Student: The target is an AraC family transcriptional regulator from the Terrabacteria group. Its site comprises helices, adjoining loops and the C-terminal tail.

The target sequence: MIVYMNEHFRDPNLTIAKIAESSGYSLSHFSKAFKLYMGHSPISHLNRLRLSEARYLLHTTHLPFKEIALQCGFKNISTFTESFKQSIGILPKDYRKKYQTALVN

The starting antibody Fv: VH: QVQLVQSGAEVKKPGESLKISCKGSGYTFTEYFIGWVRQKPGKGLEWVGIIYSGFDFIRYSPSFQGLVTFSADKSSSTAYLQWSSLQASDTAIYYCARAVRIDEKNPKAVWGQGTTVTVSS VL: QSVLTQPPSASGTPGQRVTISCSGGSSNIVYSGVNWYQQLPATAPKLLIYNNNKRPSGVSDRFSGSKSGTSASLAISGLQSVDEADYFCAATDAKTARLLFGGGTKLTVL

Co-folded model of the target and the binder:
């Protein structure tokens, strides 16, 4: 369920199988139904949630990149950095340098 | 010049819905966060939350989660704050403010003029 | 603690230097740029200092900001009667990604 993903995406041990089980579906049926409804896979959606949170933290804090990775549900900084560059197109450090924000001003 | 213009004052009764607006001009709307801030009469500033239309991001303060909804219209460079059911405790001035990017050459913090919302029977 | 604490009031005489403190914690002030806002009576707040110690254009160099550990400070030198206002600090809590405002300090110019 999308609500369950939104509440638990920060858990690095979350699996699509666990989400499907919580929704009463087999993994195969859940993935197919999810993709039909959302237009992308459950794992792609989970990564979008994690990267959206990471962008916000990069904009608004000076947290070390390792801490951002952990808070967003990535198992390690290497996975975070690779996923971020692949999706966003630049490294987290370059993103922060360009977009860091004094929030609510 | 960078400007945020908010919709006019509202007088409402408890239980009524309301949508107020914050129109930005003089900058690229999708490149900046818009923050919402509440100030009750005689009180300090309270963060309501933020919206960033550049990657469709919304974050509510826990005190407002489920009580308000943010939205934005990119084509009109307008952000919205909405209640489905107002309470007397929502009586306050509501400001929108544009975030400042730290690397800007001549940064200007821009606040809207505020929208006064009065909720009374 | 996830709050920013300011003294409720401060005062000084024209020409003096006044400081206003903002106490927070390791999850906010340490990992966030600190902003300061001035609010004159019946007006919208105005950004005075951002990212700890930077001034937007149009803000007098009589205003300065600093940060040390879990605390931030706004200093106003050459105090003037027009500086009489409310002053708020703000920082992001890095653990929760939430913006915090201090409770505000009412500055009186005697």
């Amino acid at each position: 369920m999308i609500v369950y993903m939104n509440e638990h995406f920060r858990d690095p041990n979350l699996t699509i199988a666990k989400i499907a089980e919580s929704s009463g579906y087999s993994l195969s049926h859940f993935s197919k139904a999810f993709k039909l409804y959302m237009g992308h896979s459950p794992i792609s959606h989970l990564n979008r949630l994690r990267l959206s949170e990471a962008r916000y933290l990069l904009h608004t804090t000076h947290l070390p990149f390792k801490e951002i990775a952990l808070q967003c549900g990535f198992k390690n900084i290497s996975t975070f950095t690779e996923s971020f560059k692949q999706s966003i197109g630049i490294l987290p450090k370059d993103y922060r340098k360009k977009y860091q924000t004094a929030l609510v001003n | 010049q960078v400007q945020l213009v908010q919709s006019g004052a509202e007088v409402k009764k408890p239980g009524e819905s309301l949508k107020i607006s914050c129109k930005g001009s003089g900058y690229t709307f999708t490149e900046y966060f818009i923050g919402w801030v509440r100030q009750k009469p005689g009180k300090g500033l309270e963060w309501v939350g933020i919206i960033y239309s550049g990657f469709d991001f919304i974050r509510y303060s826990p005190s407002f989660q489920g009580l308000v909804t943010f939205s934005a219209d990119k084509s009109s460079s307008t952000a919205y704050l909405q209640w489905s059911s107002l309470q007397a405790s929502d009586t306050a001035i509501y400001y929108c403010a544009r975030a400042v990017r730290i690397d800007e050459k001549n940064p200007k913090a821009v606040w809207g003029q505020g929208t006064t919302v009065t909720v009374s029977s | 603690q996830s709050v920013l604490t300011q003294p409720p009031s401060a005062s000084g005489t024209p020409g003096q230097r006044v400081t206003i403190s903002c106490s927070g914690g390791s999850s906010n002030i340490v990992y966030s740029g600190v902003n300061w806002y001035q609010q004159l009576p019946a007006t919208a707040p105005k950004l005075l200092i951002y990212n700890n110690n930077k001034r937007p254009s149009g803000v007098s160099d009589r205003f300065s900001g600093s940060k040390s550990g879990t605390s931030a400070s706004l200093a106003i030198s050459g105090l003037q009667s027009v500086d009489e206002a409310d002053y708020f600090c703000a920082a992001t809590d890095a653990k929760t990604a939430r913006l915090l405002f201090g409770g505000g300090t009412k500055l009186t110019v005697l």

How should I read the results?

Tutor: Every structure and outcome here is a computed prediction, with nothing measured experimentally. Numbering runs sequentially along each chain. Antibody residues carry VH or VL; all others are the target's.

Student: What happens with isoleucine in place of VH Phe55, lysine in place of VL Ser32 and arginine in place of VL Lys95?

Tutor: Predicted affinity decreases sharply. Originally, VH Phe55 in CDR-H2 rests against Arg55, while both VL residues only graze the target. The variant cannot be placed reliably, so contacts offer no explanation. The start remains the working design.

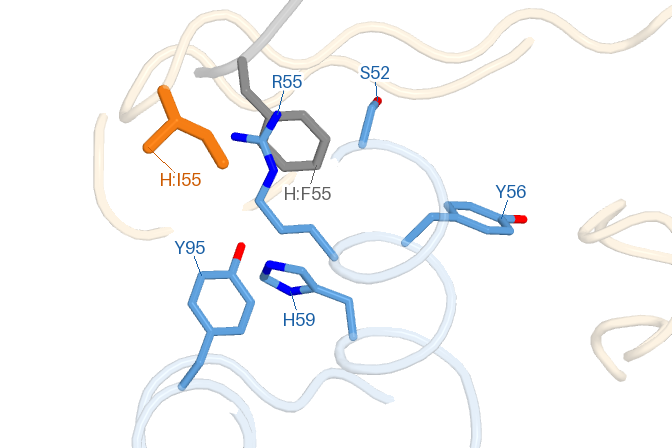
Isoleucine in place of VH Phe55 near target Arg55 and His59, with the old side chain gray, the new orange and target residues blue. The close-ups each come from a single predicted structure, whose polar contacts are dashed; the discussion ignores those that don't recur across predictions.

Student: And arginine in place of VH Asp103, with isoleucine in place of VL Thr92?

Tutor: These are expected to help, and both are kept. In CDR-L3, isoleucine fits against Thr60, Thr61 and Leu103, which threonine hardly reaches. In CDR-H3, arginine turns a glancing contact with Lys97 into packing and a hydrogen bond to its backbone. Fuller nonpolar packing or removing the acid could each contribute.

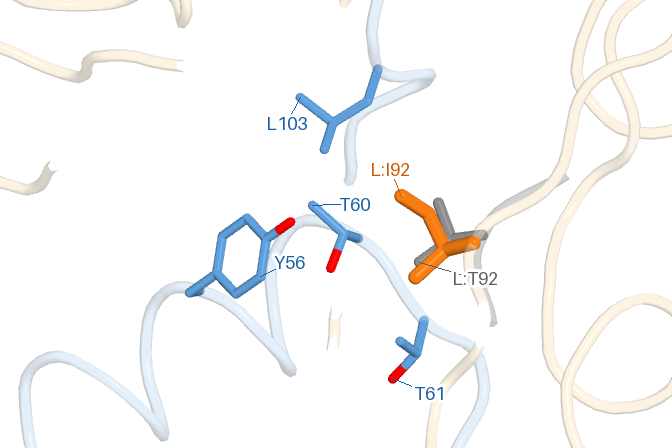
Isoleucine in place of VL Thr92, with target Thr60, Thr61 and Leu103.

Student: What about tyrosine in place of VH Phe33, isoleucine in place of VH Val100 and glycine in place of VL Ala97?

Tutor: This variant is predicted to bind better and becomes the working design. The CDR-H1 tyrosine retains the ring's contacts with Tyr56, His59 and Leu103, reaches Thr101 and hydrogen-bonds to His59. The other two positions shed some packing but keep their backbone bonds. The hydroxyl plausibly helps, though its effect is not isolated.

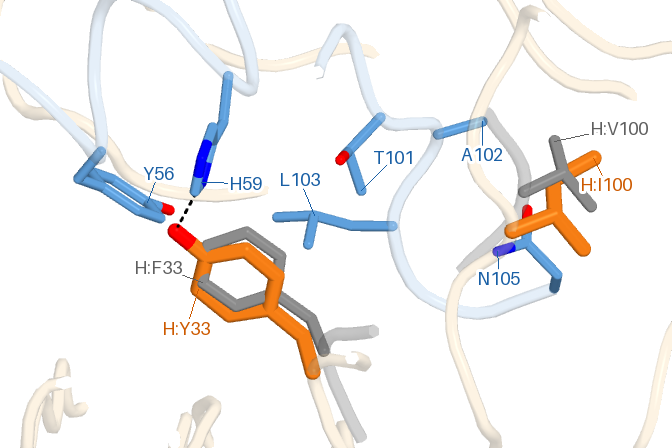
Tyrosine in place of VH Phe33 and isoleucine in place of VH Val100, with target His59 and Ala102.

Student: Within CDR-H3, how about leucine in place of VH Arg98, aspartate in place of VH Ala99 and lysine in place of VH Arg103?

Tutor: They are predicted to weaken binding and are dropped. Their respective contacts with Asn105, Leu103 and Lys97 vanish, the antibody shifts, and framework contacts with the tail are lost. Aspartate may be a poor neighbor for nonpolar Leu103.

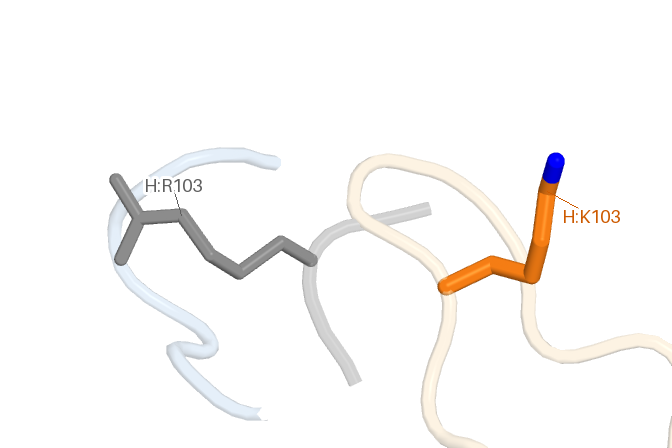
Lysine in place of VH Arg103, with the old binder overlaid on the new pose and no target residue close enough to draw.

Student: Glutamine in place of VH Tyr33 and threonine in place of VH Phe57?

Tutor: Predicted affinity decreases, so neither stays. Glutamine hydrogen-bonds to His59 and Thr101 but leaves Tyr56, and threonine loses both Ser52 and Tyr56. Polar bonds apparently cannot make up for two rings.

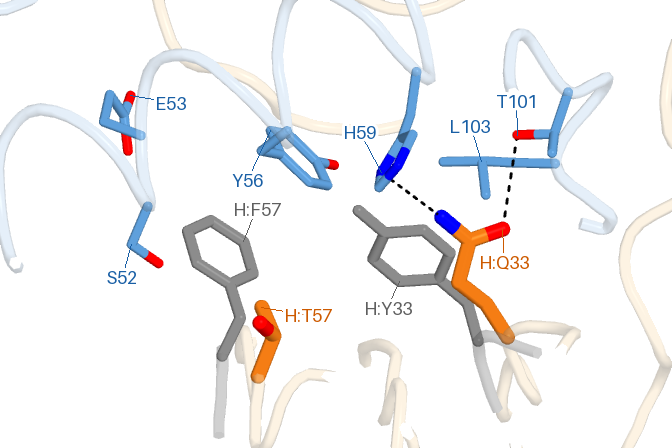
Glutamine in place of VH Tyr33 and threonine in place of VH Phe57, with target Tyr56 and His59.

Student: What of valine in place of VH Ile50, leucine in place of VH Phe57 and phenylalanine in place of VL Gly33?

Tutor: That set is expected to hurt greatly and is discarded. Both smaller CDR-H2 residues still meet Tyr56, though leucine misses Ser52. In CDR-L1, phenylalanine leans on His62 and Gln100, where glycine only brushes His62. These contacts hardly explain so large a loss.

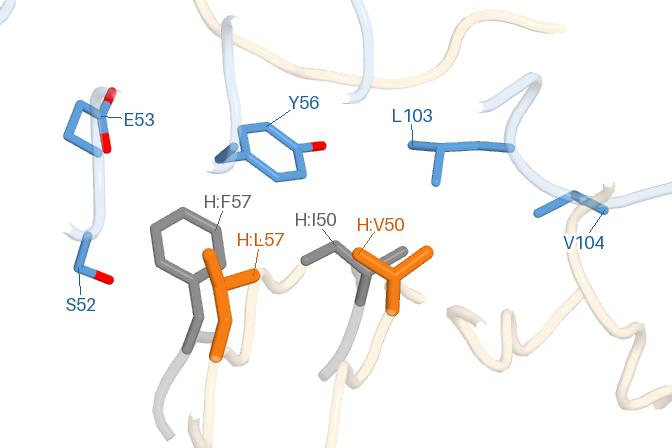
Leucine in place of VH Phe57 and valine in place of VH Ile50, with target Ser52 and Tyr56.

Student: Valine in place of VH Ile100, with lysine in place of VH Arg101?

Tutor: Predicted affinity is about level, and the working design stands. Valine preserves the backbone bond to Ala102, suggesting either branched side chain serves. Lysine gives up arginine's contact with Tyr99 at little apparent cost.

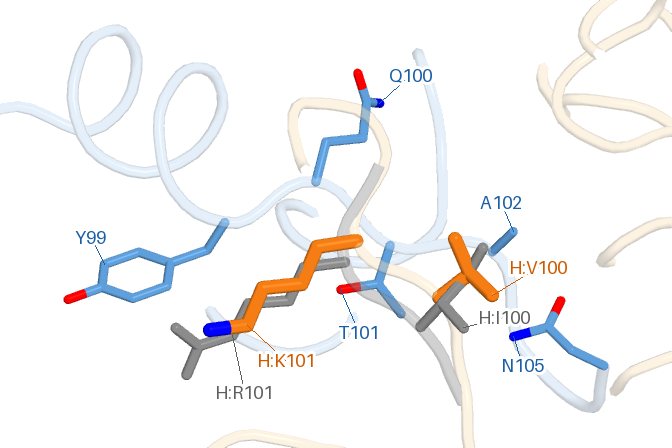
Valine in place of VH Ile100 and lysine in place of VH Arg101, with target Tyr99 and Ala102.

Student: How about tyrosine in place of VH Phe57 and aspartate in place of VL Ser32?

Tutor: The variant is predicted to bind far worse and is set aside. Tyrosine keeps the ring's packing and adds a hydrogen bond to Glu53, while aspartate, like serine, skims the surface. Contacts with Tyr99 and Thr61 disappear elsewhere. Perhaps stripping water from the new polar groups costs more than the bond repays.

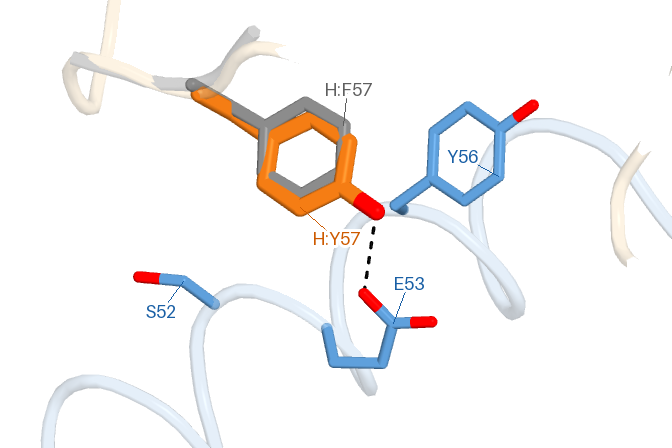
Tyrosine in place of VH Phe57, with target Ser52, Glu53 and Tyr56.

Student: And phenylalanine in place of VH Ile50, with glutamine in place of VH Ile102?

Tutor: These are expected to hurt, so both go. Phenylalanine adds Leu103 and Val104 to the Tyr56 contact, and glutamine retains isoleucine's contacts with Gln100 and Thr101. However, other residues let go of Ser52, Lys97 and Tyr99, possibly because extra bulk disturbs the fit.

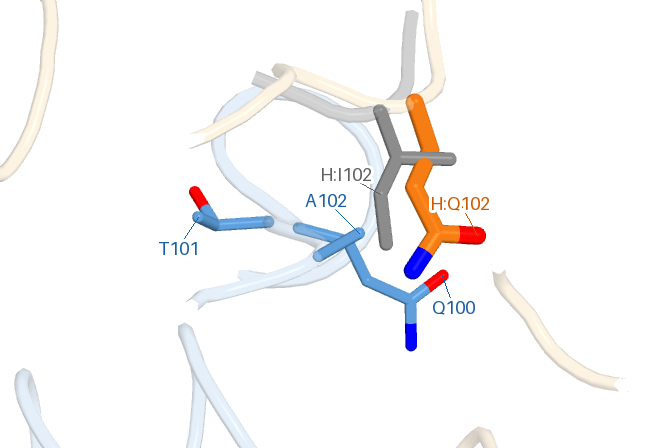
Glutamine in place of VH Ile102, with target Gln100, Thr101 and Ala102.

Student: What follows from threonine in place of VH Phe57, glutamine in place of VH Arg59 and tyrosine in place of VH Arg103?

Tutor: Predicted affinity decreases steeply, and none is kept. Threonine scarcely reaches Ser52 and Tyr56, neutral glutamine forfeits the salt bridge to Glu53, and tyrosine meets Gln100 instead of Lys97. CDR-H2 probably loses much of its hold on the helix.

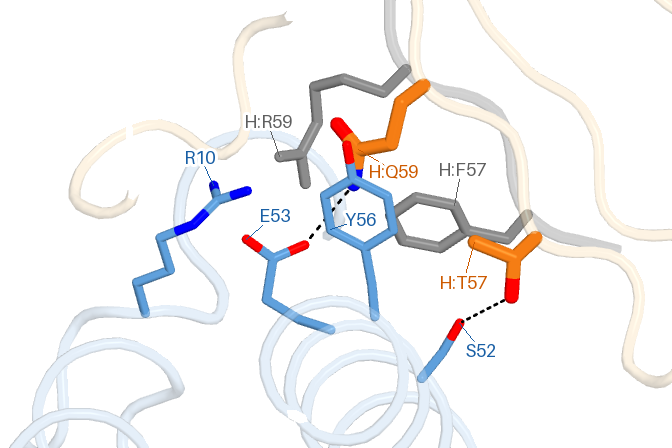
Glutamine in place of VH Arg59 and threonine in place of VH Phe57, with target Glu53 and Tyr56.

Student: Phenylalanine in place of VH Tyr52 and leucine in place of VH Arg98?

Tutor: The pair is predicted to weaken binding and is rejected. The CDR-H2 ring slips to the edge of His59, and the CDR-H3 backbone bond to Asn105 disappears. Both variants with this leucine lose that bond, hinting that the side chain influences backbone placement.

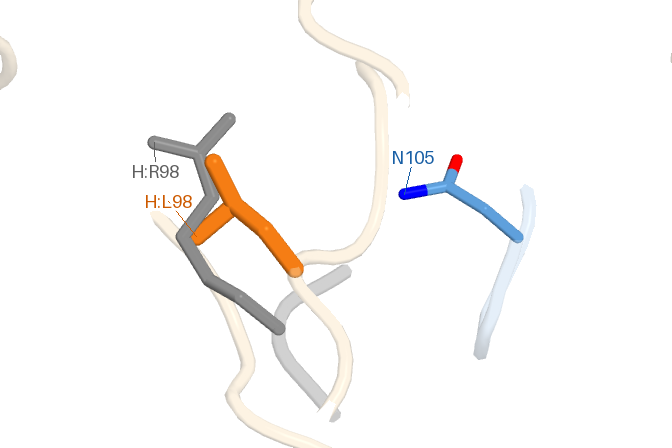
Leucine in place of VH Arg98, with target Asn105.

Student: What about phenylalanine in place of VH Tyr33, and lysine in place of both VH Ile100 and VH Arg103?

Tutor: This is predicted to bind much worse, leaving the working design unchanged. Phenylalanine loses the His59 hydrogen bond and contact with Tyr56 and Thr101. VH Lys100 still bonds to Ala102, but VH Lys103 only grazes Lys97. This again suggests the hydroxyl matters, although the lysines may share responsibility.

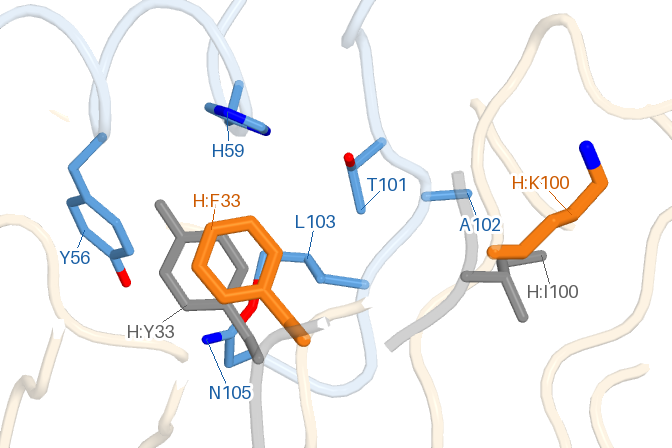
Phenylalanine in place of VH Tyr33 and lysine in place of VH Ile100, with target His59 and Ala102.

Student: And lysine in place of VH Arg101, glycine in place of VH Ala109 and threonine in place of VL Arg98?

Tutor: Together they are predicted to strengthen binding, and all join the working design. Lysine again leaves Tyr99, glycine brushes Asn105 as alanine does, and the CDR-L3 position has no lasting contact either way. The gains lie elsewhere: VH Val110 and VL Asn35 hydrogen-bond to Asn105, and VL Tyr31 settles against His62. Glycine may let CDR-H3 accommodate the tail, but that is inference.

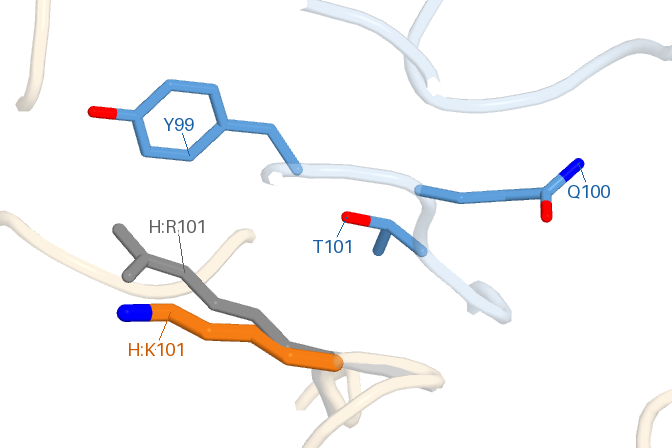
Lysine in place of VH Arg101, with target Tyr99, Gln100 and Thr101.

Student: Valine in place of VH Ile50, tryptophan in place of VH Phe55 and leucine in place of VH Lys101?

Tutor: Predicted affinity hardly moves, so none is adopted. Leucine regains Tyr99, while valine loses Tyr56 and tryptophan keeps Arg55 and His59 but not Ser52. Gains and losses may cancel.

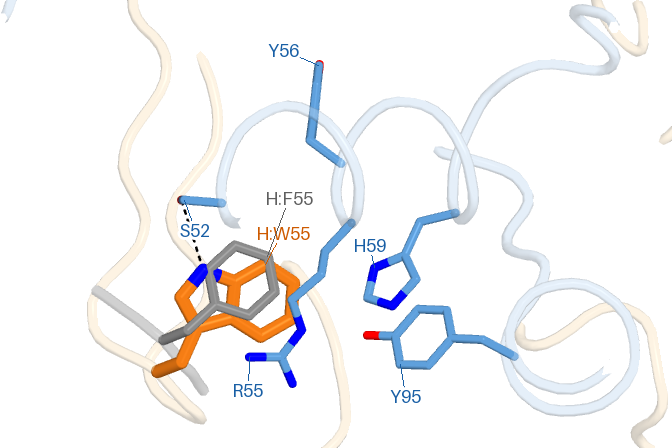
Tryptophan in place of VH Phe55, with target Ser52, Arg55 and His59.

Student: How about isoleucine in place of VH Arg98 and leucine in place of VL Tyr31?

Tutor: They are expected to hurt badly and are dropped. In CDR-L1, leucine keeps the backbone bond to His62 but loses tyrosine's packing across His62, Leu63 and Pro64, which probably needs a broad ring. Isoleucine still bonds to Asn105, but VH Val110 no longer does, so either edit could matter.

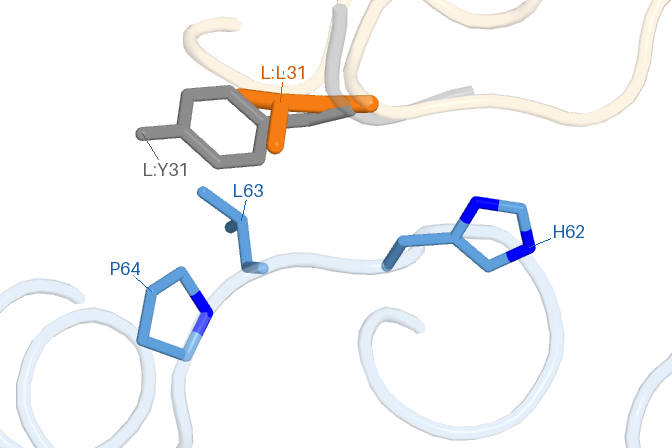
Leucine in place of VL Tyr31, with target His62, Leu63 and Pro64.

Student: Which design comes out best overall?

Tutor: The working design carrying VH Tyr33, VH Ile100, VH Lys101, VH Arg103, VH Gly109, VL Ile92, VL Gly97 and VL Thr98. It is predicted to bind far better than the start, with a confidently modelled interface.

Its sequence: VH: QVQLVQSGAEVKKPGESLKISCKGSGYTFTEYYIGWVRQKPGKGLEWVGIIYSGFDFIRYSPSFQGLVTFSADKSSSTAYLQWSSLQASDTAIYYCARAIKIREKNPKGVWGQGTTVTVSS VL: QSVLTQPPSASGTPGQRVTISCSGGSSNIVYSGVNWYQQLPATAPKLLIYNNNKRPSGVSDRFSGSKSGTSASLAISGLQSVDEADYFCAAIDAKTGTLLFGGGTKLTVL

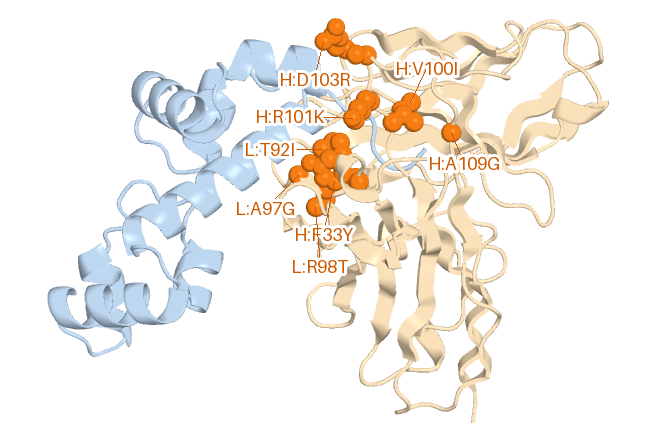
The final complex, with the target pale blue, the binder pale orange and side chains differing from the start as orange spheres.

Student: So what does this target want from a binder?

Tutor: Along the helix bearing Tyr56 and His59, the predictions favor aromatic rings: tyrosine at VH 33 and VH 52, phenylalanine at VH 57 and a large ring at VH 55, with VH Arg59 pairing with Glu53. At the following loop, they favor the ring of VL Tyr31 and nonpolar VL Ile92. Along the tail, they favor backbone hydrogen bonds from CDR-H3, with small residues at VH 99 and VH 109 and branched nonpolar ones at VH 100 and VH 102.

They disfavor replacing those rings with smaller side chains, adding bulk at VH 50 or VL 33, introducing charge at VL 32, VH 99 or VH 100, and removing VH Arg98. Because the edits come in groups, each single-position preference remains tentative.